Mutating a minibinder against 4-hydroxybenzoyl-CoA thioesterase

The surface covered by this 77-residue minibinder centred on an exposed β-strand of an alphaproteobacterial 4-hydroxybenzoyl-CoA thioesterase. An aromatic patch lay toward one end of the strand, and a mixture of aliphatic and basic side chains toward the other.

Target sequence: MFKNTIKIPVEWGHCDPARIVFYPNYFSWFDQATRHLFDKAGLSYDIMHNEYKTLGFPLVDAQAEFISPTLFGDEIEVTSHISKWWRKTIEVSHEITNDGKTAVKGKEIRVWAVTDPDNPRKLKTKLIPEEFKLKFEKINTTV

Starting binder sequence: GVRIYSGDGVFVIVTPFTVDGVPFYQVSVLVYASPNSARLRAVLASDEAEAPAAIERALRDGGYPYLKVEDITLLSR

Co-folded model of the target and the binder:
């Protein structure tokens, strides 16, 4: 299974007064981890934009399950992979570990979107190009 | 940059980004779904001036049709 892991030091600015991570930051970290997953696949947002004319899978929905808190001074790891492919959307699954223990599980639903050729300030959803999925799956089978 | 609003137990995050120099705004509504879980619903806006309408769409899509943009207050980043 093709996956990527990023390390994030938990800083004071990520935390509430109790030194516990302020939960919206987990979703920001999922977003960051998704970008790095595509970077590792060689299908960066720049490539998606320039070669496939897409905005790089804008977010539609996400959820998080909080298993244990993370604190100022921790170094967490966010491990991510694409868990589902649909016609226009993908699910990206995330697991945050702290000192080897699962702290948070996350899922994002993202959609293939392009600018409207009649109005570049407007977005349209489109089917994921089969060759894009095949490139990603080819990487997933060779690594 | 990124702006965060809060009110009535809901967070709204407005994240700017650009495509070919054209600005877009991801508007995300975040809420606890249970004591141990949270959900986020996102929509895109093409203009910062349209952000209030995008916020209200995101609130409605996230299951909070009774909240209005005036019910949330900007937090500094």

Every structure and every effect on binding described here was predicted by computation, and none was measured.

In the starting model, binder residues N36, A38, L40 and A42 formed backbone hydrogen bonds with target F66, A64, A62 and V60, respectively, pairing the binder's fourth strand with the target's strand. A script chose the mutations, all in the binder, and applied them to the best design so far, the incumbent.

1. F24Y and R39A changed a third-strand phenylalanine that lay against target R121 and L123, and a fourth-strand arginine that formed a salt bridge with target D61. Placed in the starting design, they shifted predicted binding very unfavorably. No reliable complex emerged, so the added hydroxyl and the lost charge both remained suspects.

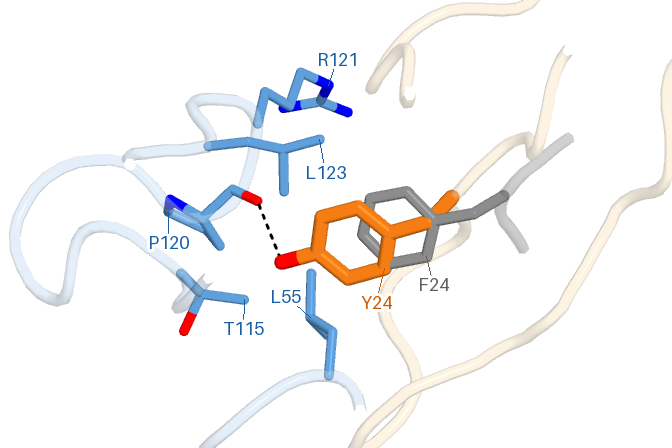
F24Y beside target L55, T115, R121 and L123, with the old side chain gray, the new one orange and target residues blue. The close-ups each come from a single predicted structure, whose polar contacts are dashed; the text follows the consensus of the predictions, so the two can differ.

2. Y32R, N36R and R41K replaced a third-strand tyrosine touching target Y23 and F66, the loop asparagine bonded to target F66, and a fourth-strand arginine paired with target D61. With these, the complex was predicted to be about as stable as before, and the starting design stayed. All three positions kept their contacts, probably because arginine can lie along aromatic rings, backbone bonds need no particular side chain, and lysine preserves the charge.

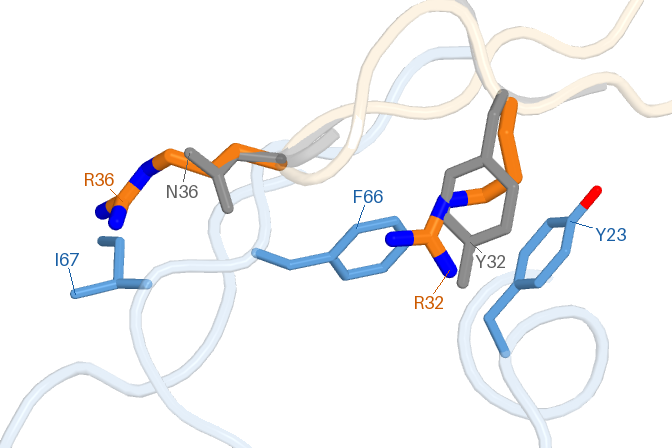
N36R and Y32R near target Y23, F66 and I67.

3. F11L altered a second-strand ring resting on target F22, Y23 and P24, while A42V enlarged an alanine facing target L59 and V60. The takeaway was that predicted binding held steady, and neither was kept. Binder L11 reached only target P24, whereas V42 retained the alanine's contacts. Binder D20 and L40 also lost a hydrogen bond to target H49 and packing against target A62, respectively, apparently at little net cost.

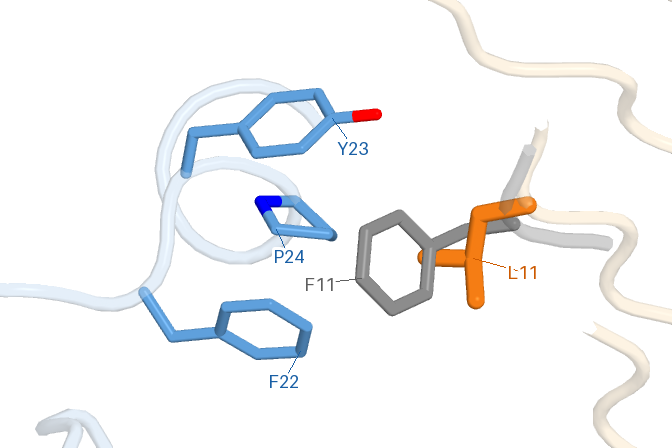
F11L against target F22, Y23 and P24.

4. N36F and S46Q changed two loop residues, the asparagine bonded to target F66 and a serine that touched target R121 and shared a backbone hydrogen bond with it. Introduced into the incumbent, they produced a loss in predicted binding. The bond at position 36 survived, but Q46 touched target R121 without hydrogen bonding, and binder F24 lost contact with that arginine. The longer glutamine may have unsettled this corner.

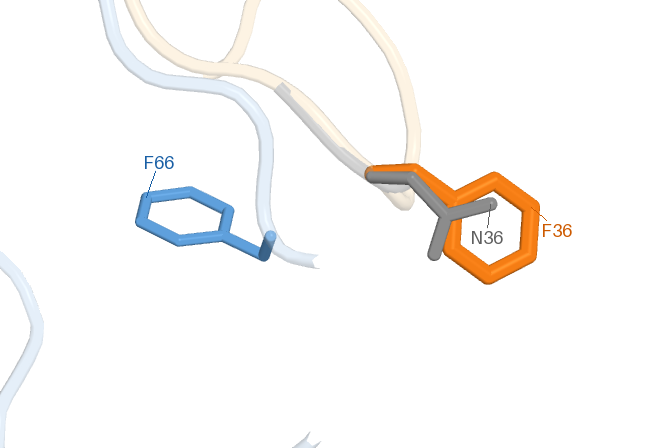
N36F next to target F66.

5. F24K, N36R and R39H replaced the ring against target R121 and L123, the asparagine at target F66, and the arginine paired with target D61. Together they moved predicted binding sharply in the wrong direction, and the binder could not be placed with confidence. Putting a charge against leucine was a plausible cause, although the salt bridge at position 39 was also at stake.

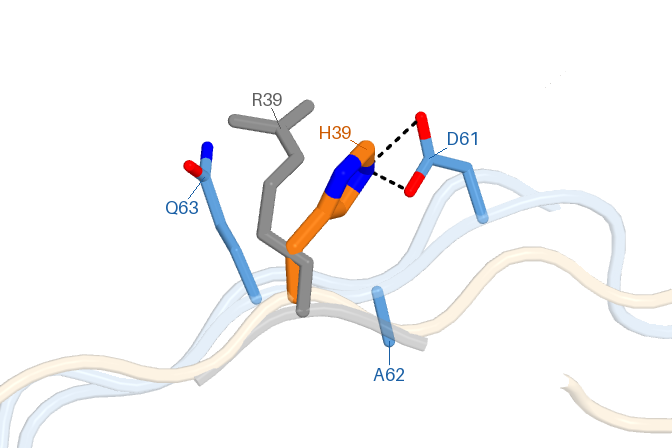
R39H alongside target D61, A62 and Q63.

6. F24Y came with R41D, at an arginine paired with target D61, and L44A, at a fourth-strand leucine contacting target P58 and L123. Binder F24 had also leaned on that target leucine. The modelled complex was far less stable, with no dependable geometry. An aspartate facing target D61 could have been repelled, and alanine offered less hydrophobic surface, but the effects could not be separated.

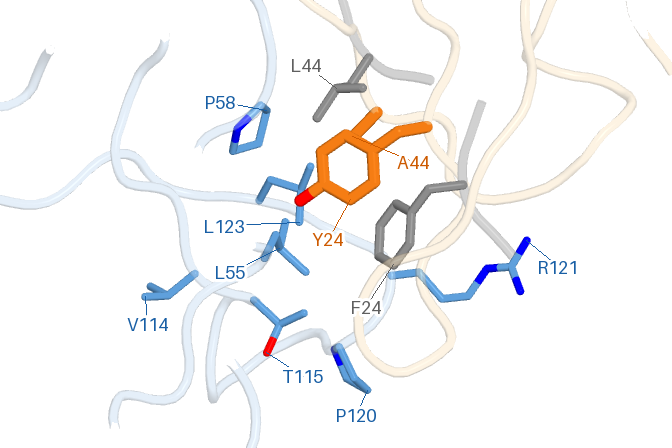
F24Y and L44A, superposed on the earlier design's pose, near target L55, P58, R121 and L123.

7. F11I, D20R and Y32R changed the ring on target F22, Y23 and P24, a loop aspartate hydrogen-bonded to target H49, and the tyrosine on target Y23 and F66. Here predicted binding improved, and the variant became the incumbent. Binder I11 and R32 kept their predecessors' partners, while R20 lay against target H49 and bonded to its backbone. Binder V19 also reached H49, F24 exchanged target R121 for L55 and T115, and V22 let go of R121. Better packing around target H49 may have explained the gain, though no mutation was tested alone.

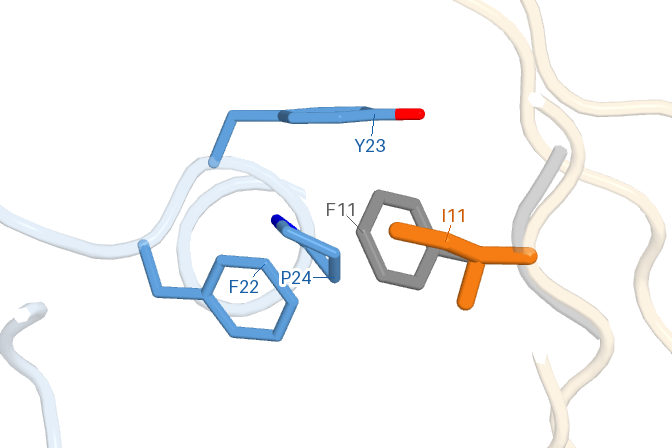
F11I beside target F22, Y23 and P24.

8. R41K replaced an arginine that by now only grazed target V60 and D61, and L75I changed a fifth-strand leucine with no persistent target contact. The pair produced a gain in predicted binding, and both were carried forward. Binder K41 settled against target D61 and formed a salt bridge, while I75 made no lasting contact. The restored ion pair was the likelier cause, which would fit variant 2, where R41K replaced an existing bridge and no gain appeared.

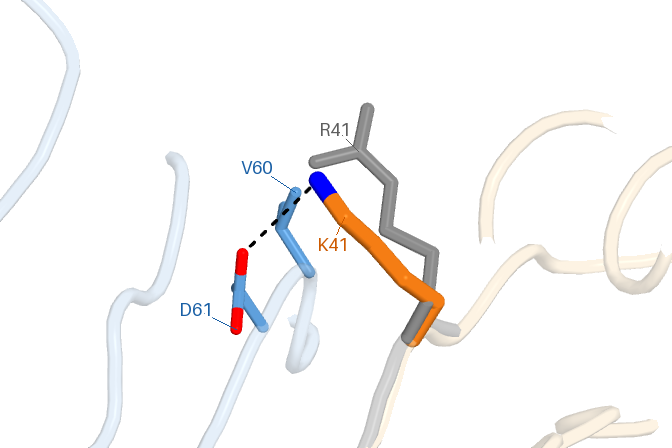
R41K with target V60 and D61.

9. G9N changed a loop glycine without a regular target partner, F24K the ring now seated on target L55, T115 and L123, and N36R the asparagine bonded to target F66. In the incumbent, they shifted computed binding unfavorably. Contacts at positions 9 and 36 were unchanged, but K24 merely brushed target L55, T115 and P120. Lysine probably could not replace the ring's broad nonpolar face.

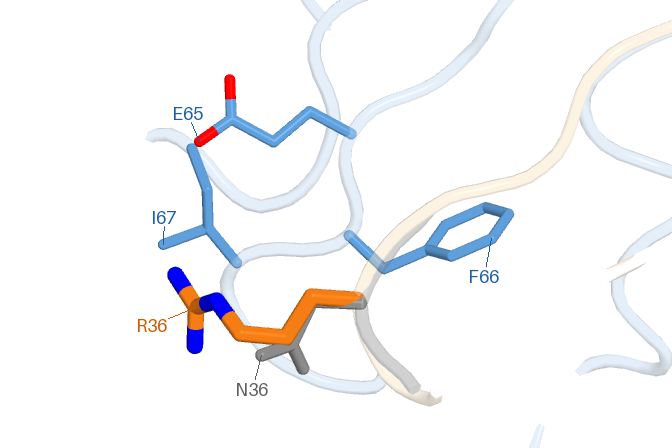
N36R near target E65, F66 and I67.

10. I11F restored phenylalanine where isoleucine touched target F22, Y23 and P24, and R39H replaced an arginine now only skimming target A62 and Q63. The complex was expected to be about equally stable, so the incumbent stood. Binder F11 covered the same patch, H39 rested on target Q63, and R32 gained a backbone hydrogen bond with target Y23, while R20 lost its packing on target H49. These changes may have cancelled.

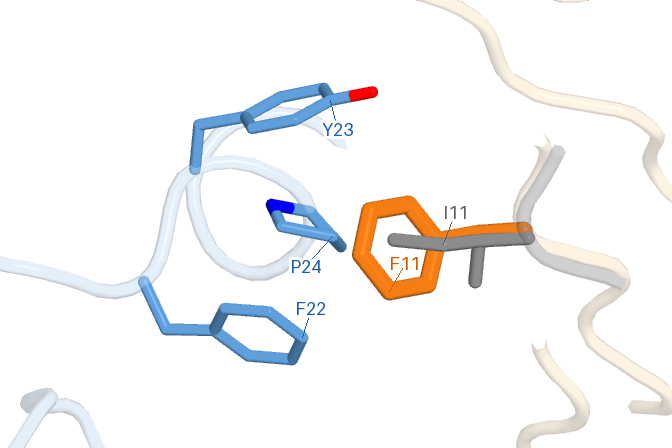
I11F facing target F22, Y23 and P24.

11. I11F, at the same aromatic patch, was next combined with N36R, at the backbone link to target F66. The upshot was that predicted binding held steady, and the incumbent was retained. Both positions kept their contacts, suggesting that either hydrophobic residue served at position 11 and that F11I had probably not driven the gain in variant 7.

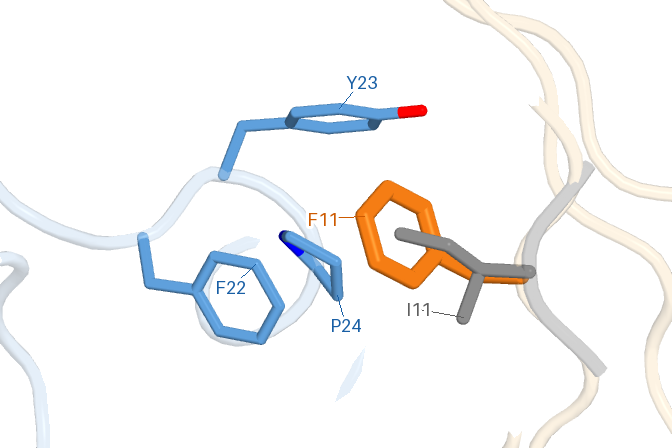
I11F with target F22, Y23 and P24.

12. R39W and A42W put tryptophans in place of the arginine loosely adjoining target A62 and Q63 and the alanine against target L59 and V60. They produced a large loss in predicted binding. Binder W39 contacted target Q63, and W42 kept the alanine's partners. However, binder V19 and R20 came off target H49 and F24 off target L55, while V19 and V22 found contacts among target T115, P120 and R121. Bulk at position 42 may have levered the binder out of its seat.

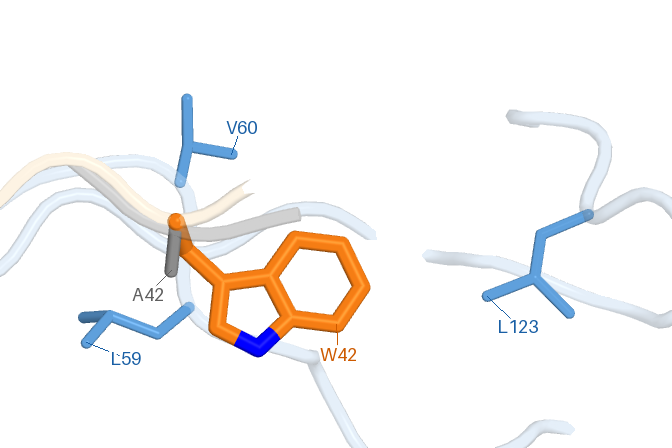
A42W among target L59, V60 and L123.

13. A38W and A42Y enlarged two alanines of the pairing strand, one tucked against target Y23, F27 and F66, the other against target L59 and V60. They shifted predicted binding strongly for the worse. There was no trustworthy pose to inspect, but large rings in spaces occupied by methyl groups could have held the strands apart.

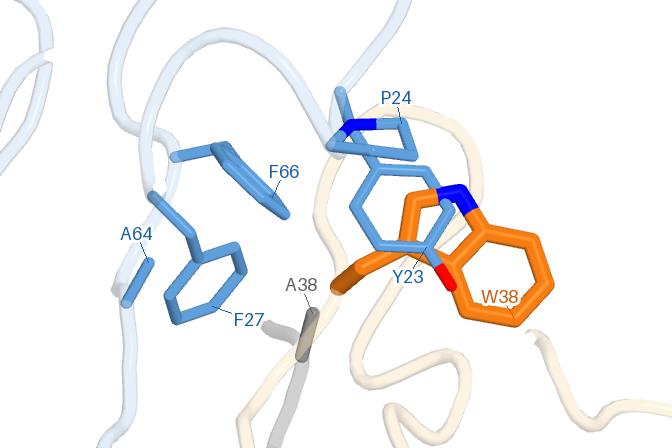
A38W, overlaid on the earlier design's pose, amid target Y23, P24, F27, A64 and F66.

14. L40H replaced the fourth-strand leucine nestled among target F27, L59 and A62, and K41A removed the lysine paired with target D61. With both, the complex was predicted to be much less stable, and its arrangement was uncertain. A polar ring in the hydrophobic centre, the missing salt bridge, or both could have been responsible.

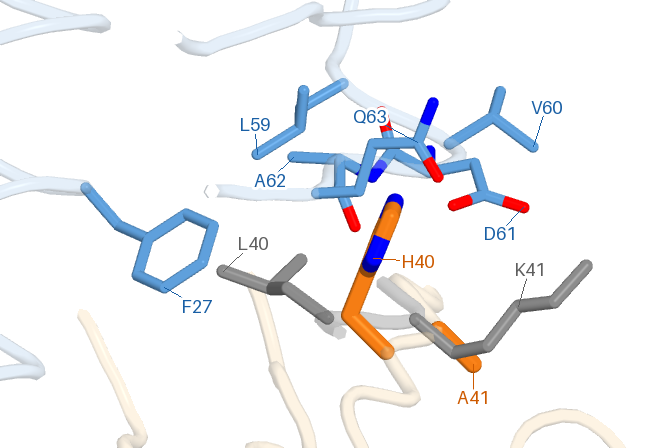
L40H and K41A, placed on the earlier design's pose, near target F27, L59, D61 and A62.

15. L30M changed a third-strand leucine on target Y23, P24 and F27, and A42Y the alanine on target L59 and V60. Computed binding deteriorated severely. Both new residues kept the old contacts, and binder F24 and R39 regained target R121 and D61, respectively. Yet binder V19, F24 and Q26 lost their respective contacts with target H49, L55 and L59. The resemblance to variant 12 suggested crowding at position 42, although methionine may have contributed.

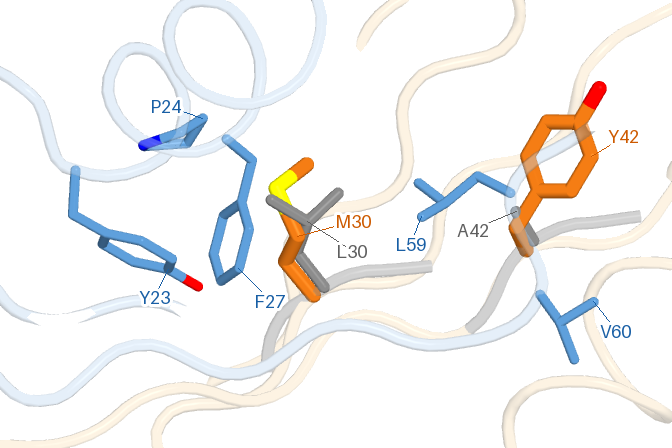
L30M and A42Y with target Y23, P24, F27, L59 and V60.

16. R39H changed the arginine lightly touching target A62 and Q63, and D47S a loop aspartate salt-bridged to target R121. They produced essentially no net change in predicted binding and were not adopted. Binder H39 remained marginal, and S47 hardly reached target R121. That salt bridge seemed to contribute little, perhaps because water competed for the charges.

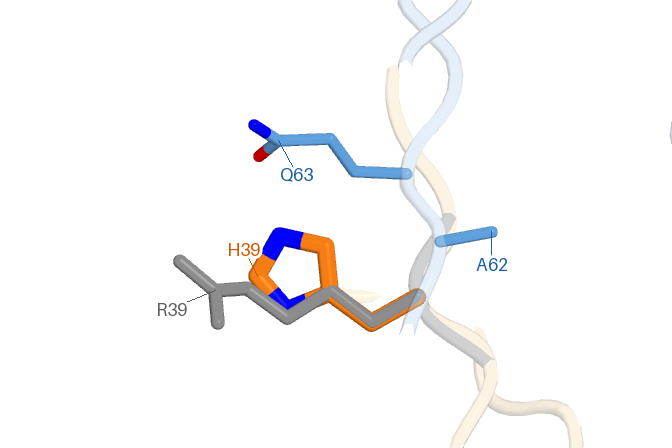
R39H beside target A62 and Q63.

The best design overall was variant 8, which carried F11I, D20R, Y32R, R41K and L75I and was predicted to bind better than the start.

Final binder sequence: GVRIYSGDGVIVIVTPFTVRGVPFYQVSVLVRASPNSARLKAVLASDEAEAPAAIERALRDGGYPYLKVEDITLISR

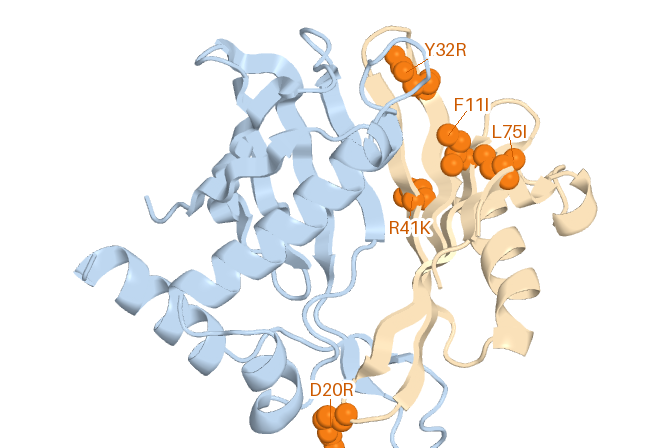
The whole final complex, with the target pale blue, the binder pale orange and side chains that differ from the start as orange spheres.

The predictions favored a binder that paired its backbone with target V60 through F66 and kept small side chains at positions 38 and 42, with leucine between them at 40. Valine was tolerated at 42, but every variant with an aromatic ring there fared far worse. Around this strand, binder L30 and a hydrophobic residue at 11 covered the aromatic patch, while F24 and L44 met target L55, P58 and L123. Every variant that replaced F24 lost ground, though always in company with other mutations.

Among polar residues, the predictions favored lysine at 41 opposite target D61 and, less certainly, arginine at 20 against target H49, despite the like charge of target K53 nearby. Binder positions 32, 36, 39 and 47 each accepted some substitution. The changes to avoid appeared to be bulk that crowded the paired strands, polar groups at 24 or 40, and removal or reversal of the positive charge at 41.